Mutating a minibinder against an archaeal ArsR-type protein

The target was an HTH arsR-type domain-containing protein from a Candidatus Lokiarchaeota archaeon, and the sequence used may represent just one domain. Its binding site was mostly helical, with aromatic and aliphatic side chains lying among polar and charged ones.

Target sequence: MEESKKDKIRLIKKQFRKNTIYKFLQENMEIIANEDRFLILNLLNEKPCLLSDIEEALKKSQPSISHHLRILEKQNLIESNQKGKFKEYSISKQSFEKLLSIWNQWFHEIRLKDF

Starting minibinder, 89 residues: SENLSPEEALDLLAELMEQLGEDPDDEELQEEFYETLRDLAKQSDEEYSEVVRFIYFFLFFLLMFSKDPDIREELVEQFNEFVKEIKKS

Backbone model:
Amino acid sequence: MEESKKDKIRLIKKQFRKNTIYKFLQENMEIIANEDRFLILNLLNEKPCLLSDIEEALKKSQPSISHHLRILEKQNLIESNQKGKFKEYSISKQSFEKLLSIWNQWFHEIRLKDF
Amino acid sequence: SENLSPEEALDLLAELMEQLGEDPDDEELQEEFYETLRDLAKQSDEEYSEVVRFIYFFLFFLLMFSKDPDIREELVEQFNEFVKEIKKS
């Protein structure tokens, strides 16, 4: 029976429906829960990469990779730095630390309310 | 018939998350977690779609902060509680 699980999830959403924290988390979850973007983030977490490194790893077209990088950069999850003629992409550690802090605040708040 | 039920998939994900908490760089564990999560996503109605996104978030944080064992341990504990609450209901 899944009905009680659905009720708890609905309660969590109701408690934070008007909350900018939950909306911010949902936006980031939707961006991260994409196979290509998740792989890009994982690659960049290991070390900064050129576009060509990312293309090789994903085996996807350059326009497709550039599209994903644009989305990630717009969300401030990655940064770019010009190295000579090439652009190097890296994880924004500060943004992920902030995101984890917001996640922990949200997660602990729900636990404290005994849902 | 070889597909895991949602509850079986959640149980496997919890076991894999604990193993990844100890060895986050294990590529075989990562791939198995991802495949199990993908299988759960294929079975999902809208309620499991949201659950799947939360699970992506847990994996994401574990991998992004993989060099901090205290963060890994905390995430594994949070994930175990998350799965328990989903199944308890």

Every structure and outcome here came from computer prediction, not laboratory measurement. Each variant was built from, and compared with, the best design so far, called the reference. Residues belong to the binder unless marked as the target's.

The first variant, E50A, F58Q and Q78L, was predicted to bind worse and was dropped. In helix 3, A50 lost a hydrogen bond to target Y22, and Q58 only grazed target W103, against which phenylalanine had packed. In helix 4, L78 kept nonpolar contact but could not replace glutamine's hydrogen bonds to target W103 and N104. Any of these losses could have mattered.

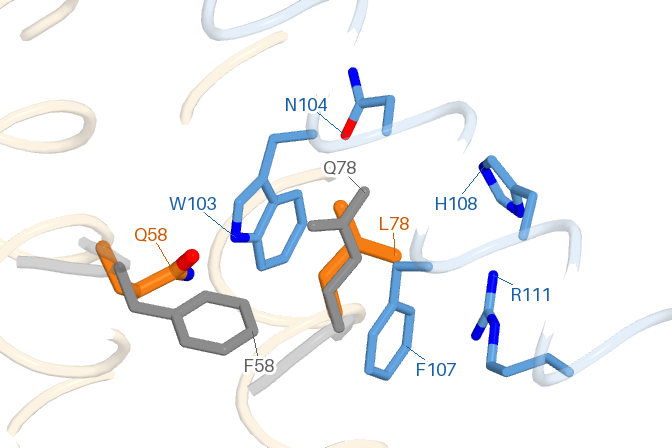
Q78L and F58Q, with old side chains in gray, new ones in orange, and target residues including W103, N104 and F107 in blue. Here and below, any dashes link polar atoms that lie close in one sampled model; a bond that most other predictions lack is treated as absent in the text.

M64I, I71V and K88Q came out ahead in the prediction and became the reference. The shorter, branched I64 in helix 3 still met target N45 and F96, though no longer I91. In helix 4, V71 preserved contact with target L100, while Q88 shed a faint contact with target K8. F58 also reached target F107, hinting at a snugger fit that no single mutation could claim.

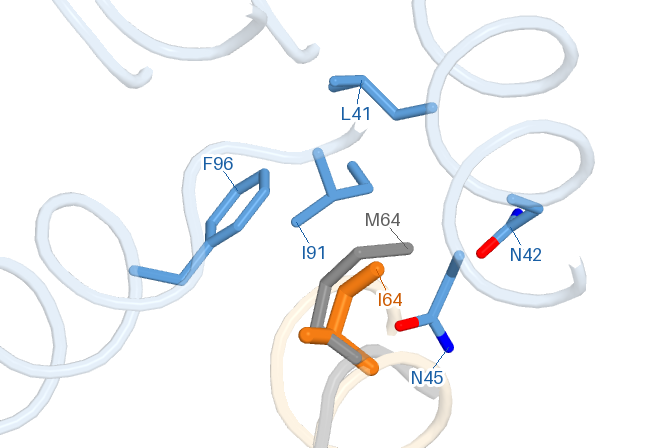
M64I beside target N45, I91 and F96.

R53K, Y56K and E73K left the prediction about level, so the reference stayed. In helix 3, K53 formed a salt bridge with target E30, and K56 hydrogen bonded to the backbone of target A33. Position 73 remained off the interface. The salt bridge from R38 to target E35 disappeared, possibly offsetting the gains.

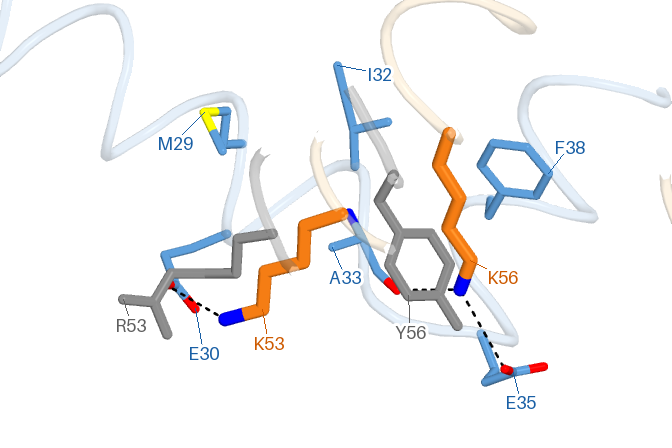
Y56K and R53K near target E30, A33 and F38.

With F54V, L63H and I64M, all in helix 3, the design came out behind in the prediction. F54 had spanned target Y22, M29, W103 and W106, whereas the small valine reached only W103. The more polar H63 loosened the contact with target F38. M64 regained target I91, but the lost packing probably counted for more, and the variant was discarded.

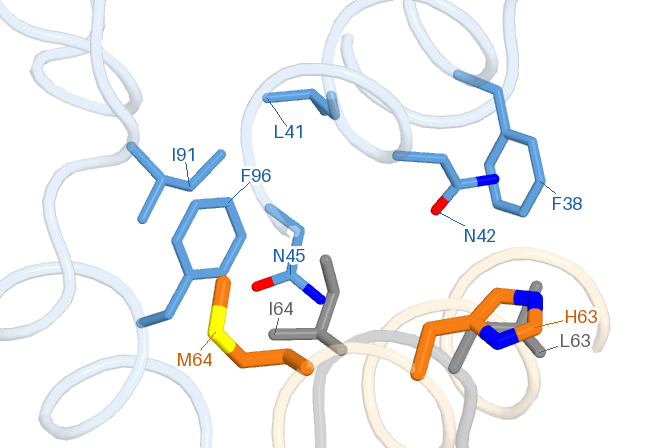
I64M and L63H with target F38, N45, I91 and F96.

The variant carrying F60Q, L63I and E74Q was predicted to bind better and took over as the reference. In helix 3, Q60 retained phenylalanine's nonpolar partners and added a hydrogen bond to target N42. I63 lay against target F38 and N42, its backbone bonding to target N45. In helix 4, position 74 switched its hydrogen bond from target H108 to N104. Pairing with these asparagines while keeping local packing may explain the gain.

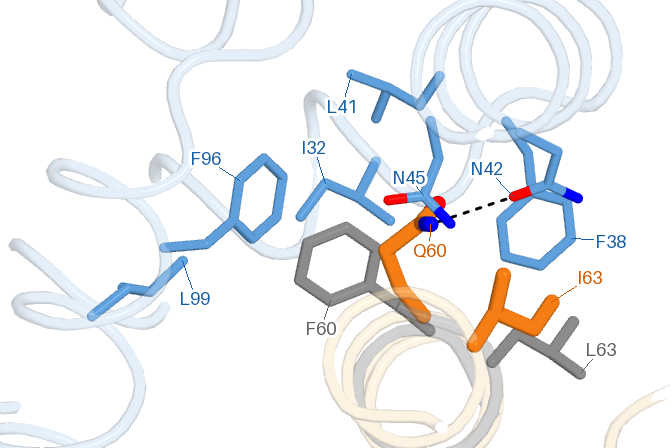
F60Q and L63I among target I32, F38, N42 and N45.

F54Y, Q60L and E85M made little difference to the prediction and were not kept. The binder shifted, with Y54 leaving target W103 and W106 to lie along target M29, E30 and A33. L60 held only target F38, and M85 in helix 4 traded a salt bridge with target R111 for packing against target F107. New contacts elsewhere, including a hydrogen bond from Q30 to target N42, may have compensated.

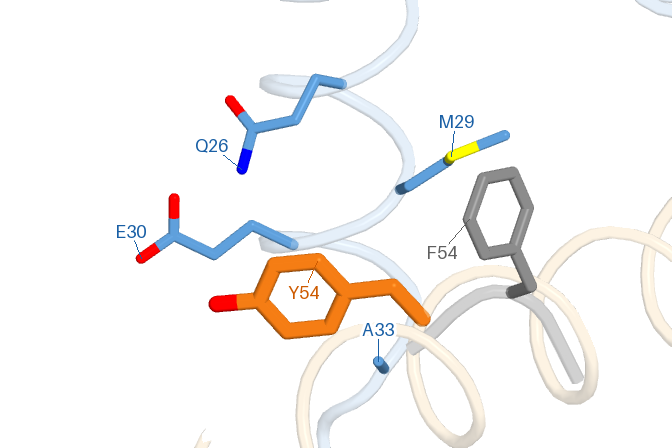
F54Y near target M29, E30 and A33, with the old binder laid onto the new pose.

Predicted binding worsened with F57I, L59V and I64V, leaving the reference in place. All three shrank side chains in helix 3. F57 had nestled among target L25, N28, M29, I32, L99 and W103, but isoleucine met only I32 and A33. Position 59 moved from target F38 to W103, and V64 lost the packing around target F96. The smaller residues probably filled this surface less well.

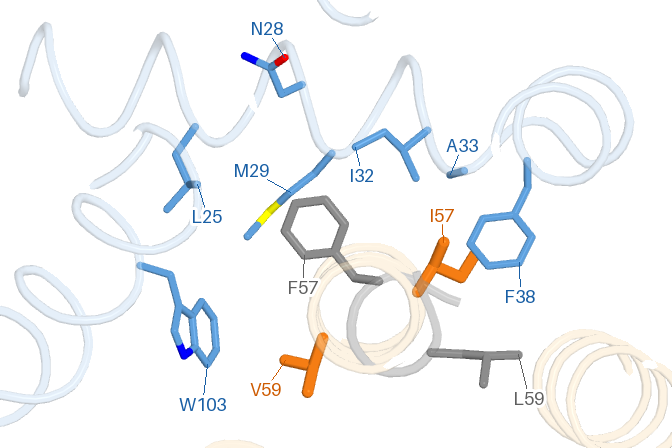
F57I and L59V with target M29, I32, F38 and W103.

F58K, I63R and E85V came out far behind in the prediction and were rejected. No reliable binding arrangement emerged, so only the old contacts offered clues. Positive charges had replaced the nonpolar residues facing target W103 and F38, plausibly a poor match, and valine could not maintain the salt bridge to target R111.

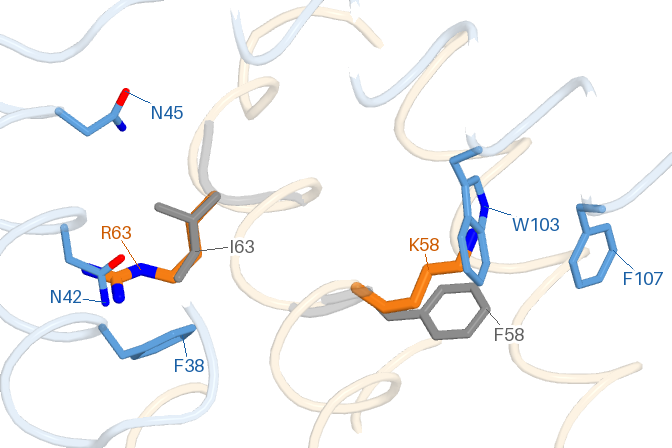
I63R and F58K near target F38 and W103, with the variant laid onto the earlier design's pose.

The combination of F54L, I64F and F65L was predicted to bind much worse, with no dependable placement on the target, and was dropped. In the reference, F54 had touched target M29, W103 and W106, while I64 and F65 gathered around target F96. Removing two rings and inserting one at position 64 might have left gaps in some places and crowding in another.

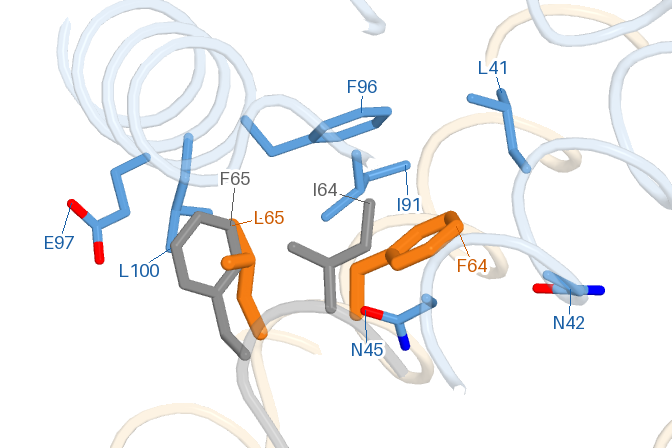
I64F and F65L beside target I91, F96 and L100.

L59V, Q78N and E81L fell well behind in the prediction and were set aside. The complex was too uncertain to read. Q78 had hydrogen bonded to target W103, N104 and H108, which the shorter asparagine might not reach. Leucine could not reproduce the salt bridge from E81 in helix 4 to target R111, and L59V trimmed a side chain resting on target F38.

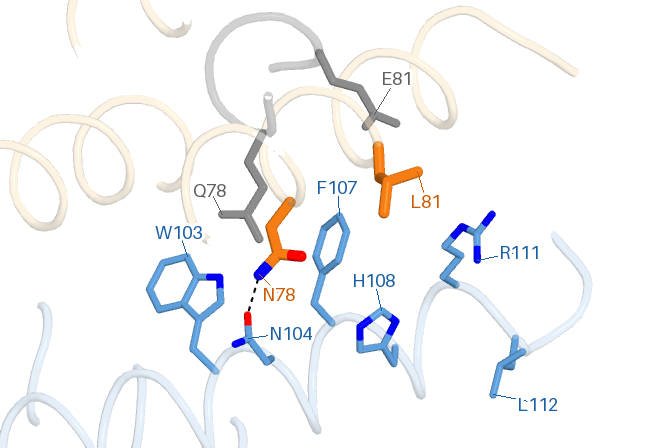
Q78N and E81L with target W103, N104, F107 and R111.

For R38L, R53S and L75V, predicted binding was far poorer, and the reference stood. The binder could not be positioned with confidence. R38 in helix 2 had paired with target E35, R53 had lain across target M29, E30 and A33, and L75 in helix 4 had merely brushed target L100. Losing both arginines near acidic target residues was one possible cause.

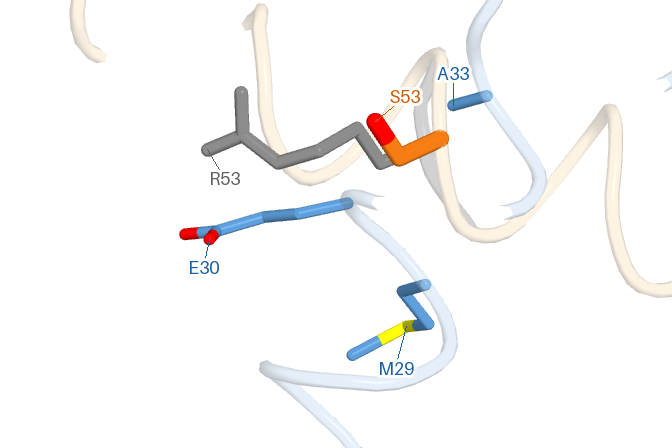
R53S near target M29, E30 and A33, with the variant laid onto the earlier design's pose.

R53K and Y56K, as a pair, were predicted to bind better and entered the reference. K56 gave up tyrosine's packing on target A33 and F38 and donated a hydrogen bond to the A33 backbone. K53 only skimmed target M29 and E30. Elsewhere, F54 regained target Y22 and I64 engaged target F38 and N45, although R38 lost its salt bridge. These mixed changes did not fully explain the gain. The same pair had been neutral alongside E73K in an earlier reference, so context seemed to matter.

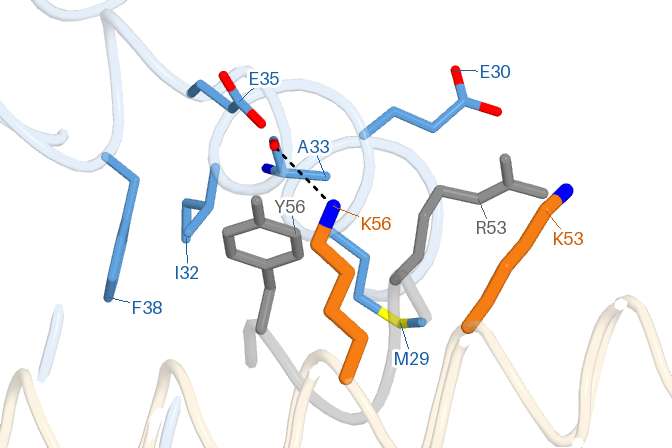
R53K and Y56K beside target M29, E30, A33 and F38.

Q43A and L59Y put the design far behind in the prediction and were not retained. Neither Q43 in helix 2 nor L59 had a consistent target partner in the reference, and the variant gave no trustworthy complex. The contacts therefore left this result unexplained.

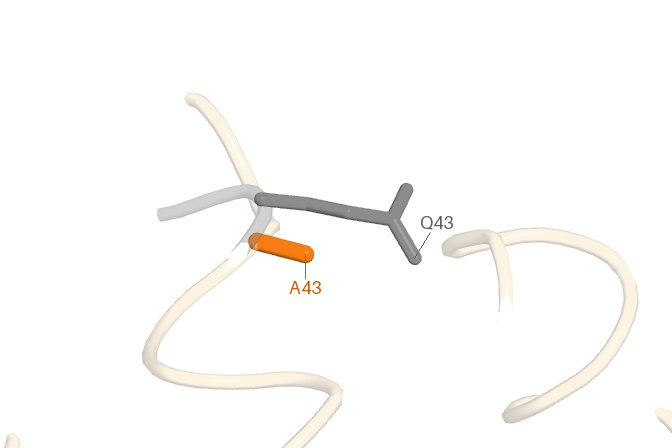
Q43A, with the variant laid onto the earlier design's pose and no target residue close enough to draw.

D26N, Y34E and E85M roughly tied with the reference in the prediction and did not replace it. Loop position 26 stayed clear of the target, and position 34 in helix 2 lost a marginal contact with target F38. M85 exchanged the salt bridge to target R111 for nonpolar contact with target F107, I110 and F115, apparently an even trade.

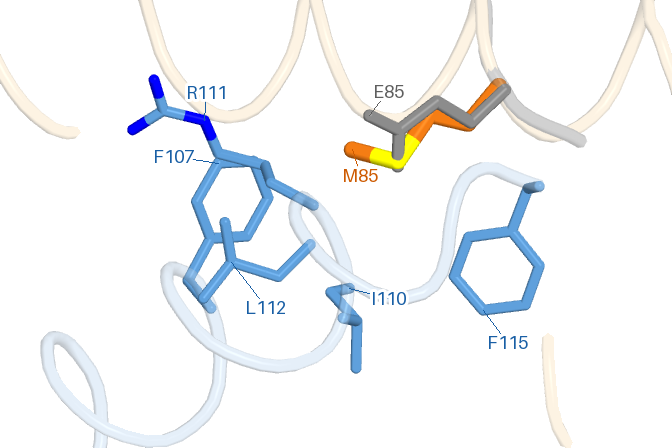
E85M among target F107, I110, R111 and F115.

A variant with K53R, F57K and F58W was predicted to bind far worse and was discarded. R53 found no lasting partner. K57 still met target M29 and W103 but lost I32, and brought a charge into a hydrophobic patch. The larger W58 added target W106, yet F54 came away from target Y22, M29 and W103. The extra bulk or the charge may have disturbed this aromatic cluster.

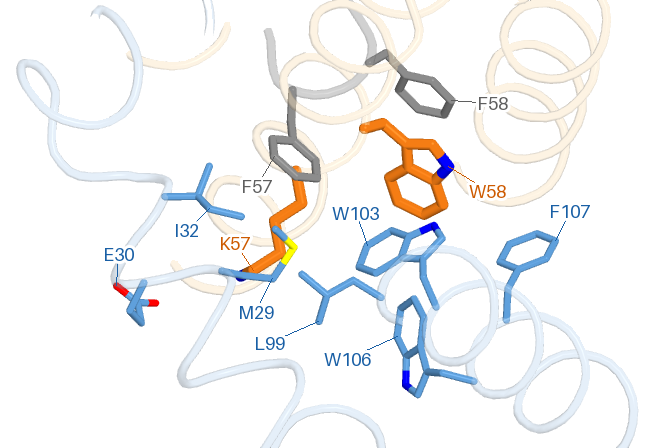
F57K and F58W with target M29, I32, W103 and W106.

S66K and E85M left predicted binding essentially unchanged and were not carried forward. K66, in the loop after helix 3, formed a salt bridge with target E46, where serine had only brushed target N45. M85 lay against target F107, I110 and R111 in place of its former charge pairing. One salt bridge gained and another lost may have balanced out.

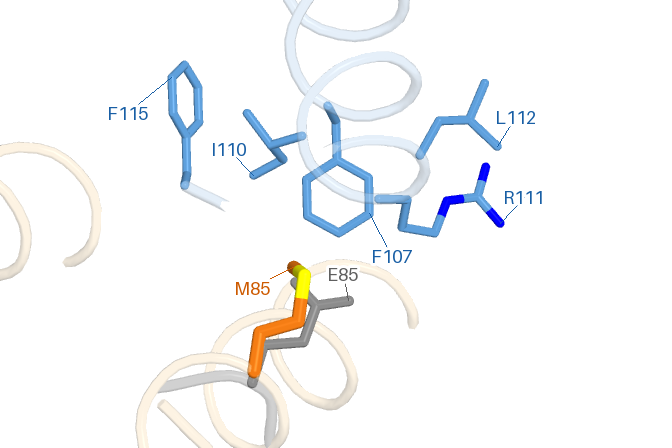
E85M beside target F107, I110 and R111.

I64Y, K67H and E85Q came out a long way behind in the prediction, so the reference held. The bulky Y64 reached target I91 and K93, but the binder shifted and positions 63 and 64 both lost target F38. In the loop, H67 kept neither lysine's salt bridge to target E46 nor its hydrogen bond to the backbone of target N45. Neutral Q85 lost the pairing with target R111. Both bulk and missing charges could have contributed.

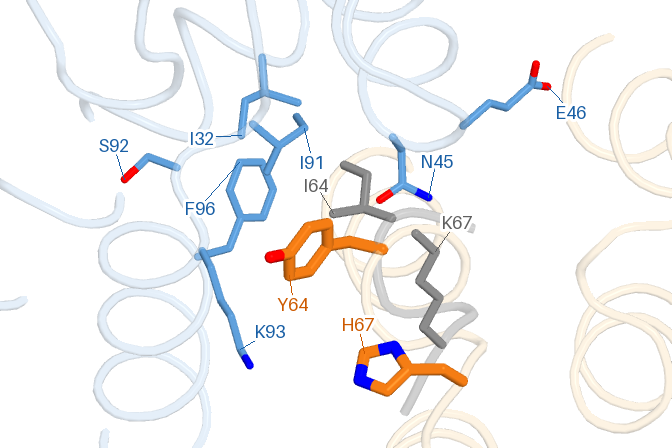
I64Y and K67H near target N45, E46, K93 and F96.

Y34W, K53R and K67E were predicted to bind worse and were left out. W34 gained packing against target E35 and F38, and R53 formed a salt bridge with target E30. However, E67 lost both of lysine's interactions, and I64 let go of target F38 and N45. Placing a negative charge near target E46 plausibly outweighed the additions.

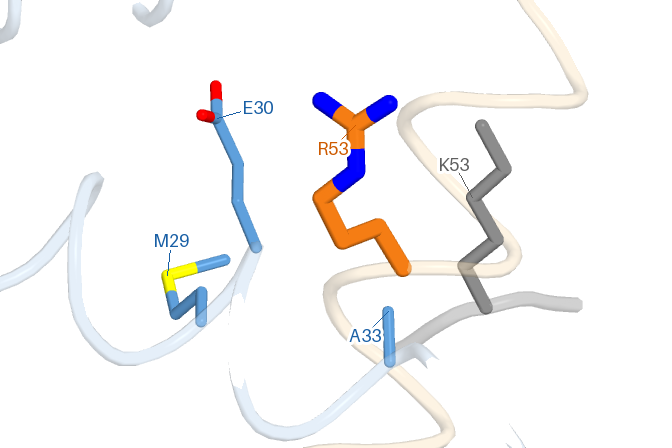
K53R with target M29, E30 and A33.

The best design overall carried R53K, Y56K, F60Q, L63I, M64I, I71V, E74Q and K88Q. It was predicted to bind far better than the start, with a confidently modelled interface.

Final sequence: SENLSPEEALDLLAELMEQLGEDPDDEELQEEFYETLRDLAKQSDEEYSEVVKFIKFFLQFLIIFSKDPDVREQLVEQFNEFVKEIKQS

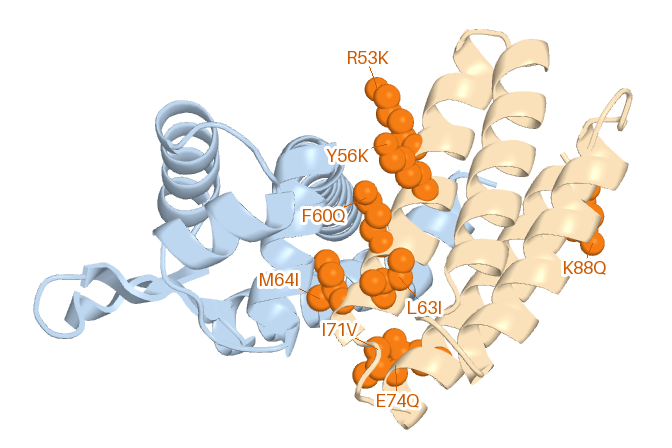
The whole final complex, with the target in pale blue, the binder in pale orange, and side chains that differ from the start as orange spheres.

Because mutations always came in groups, the lessons for single positions are inferences. The predictions favored a row of phenylalanines on helix 3, at 54, 57, 58, 61 and 65, covering the target's hydrophobic surface around M29, I32, F96, L100, W103 and F107. Every variant that put a nonaromatic residue at 54, 57, 58 or 65 fell behind, while F61 was never changed. Beside this row, isoleucines at 63 and 64 suited target F38 and F96, and position 60 accepted a glutamine that could both pack and hydrogen bond.

Around that core, the predictions favored polar side chains with specific partners: K56, introduced with K53, at the backbone of target A33, K67 at target N45 and E46, and Q74 and Q78 at target N104. Position 85 appeared to accept either glutamate or methionine. The changes to avoid, by these predictions, were charges in the hydrophobic core, aromatic bulk at 64, and replacement of K67 or Q78.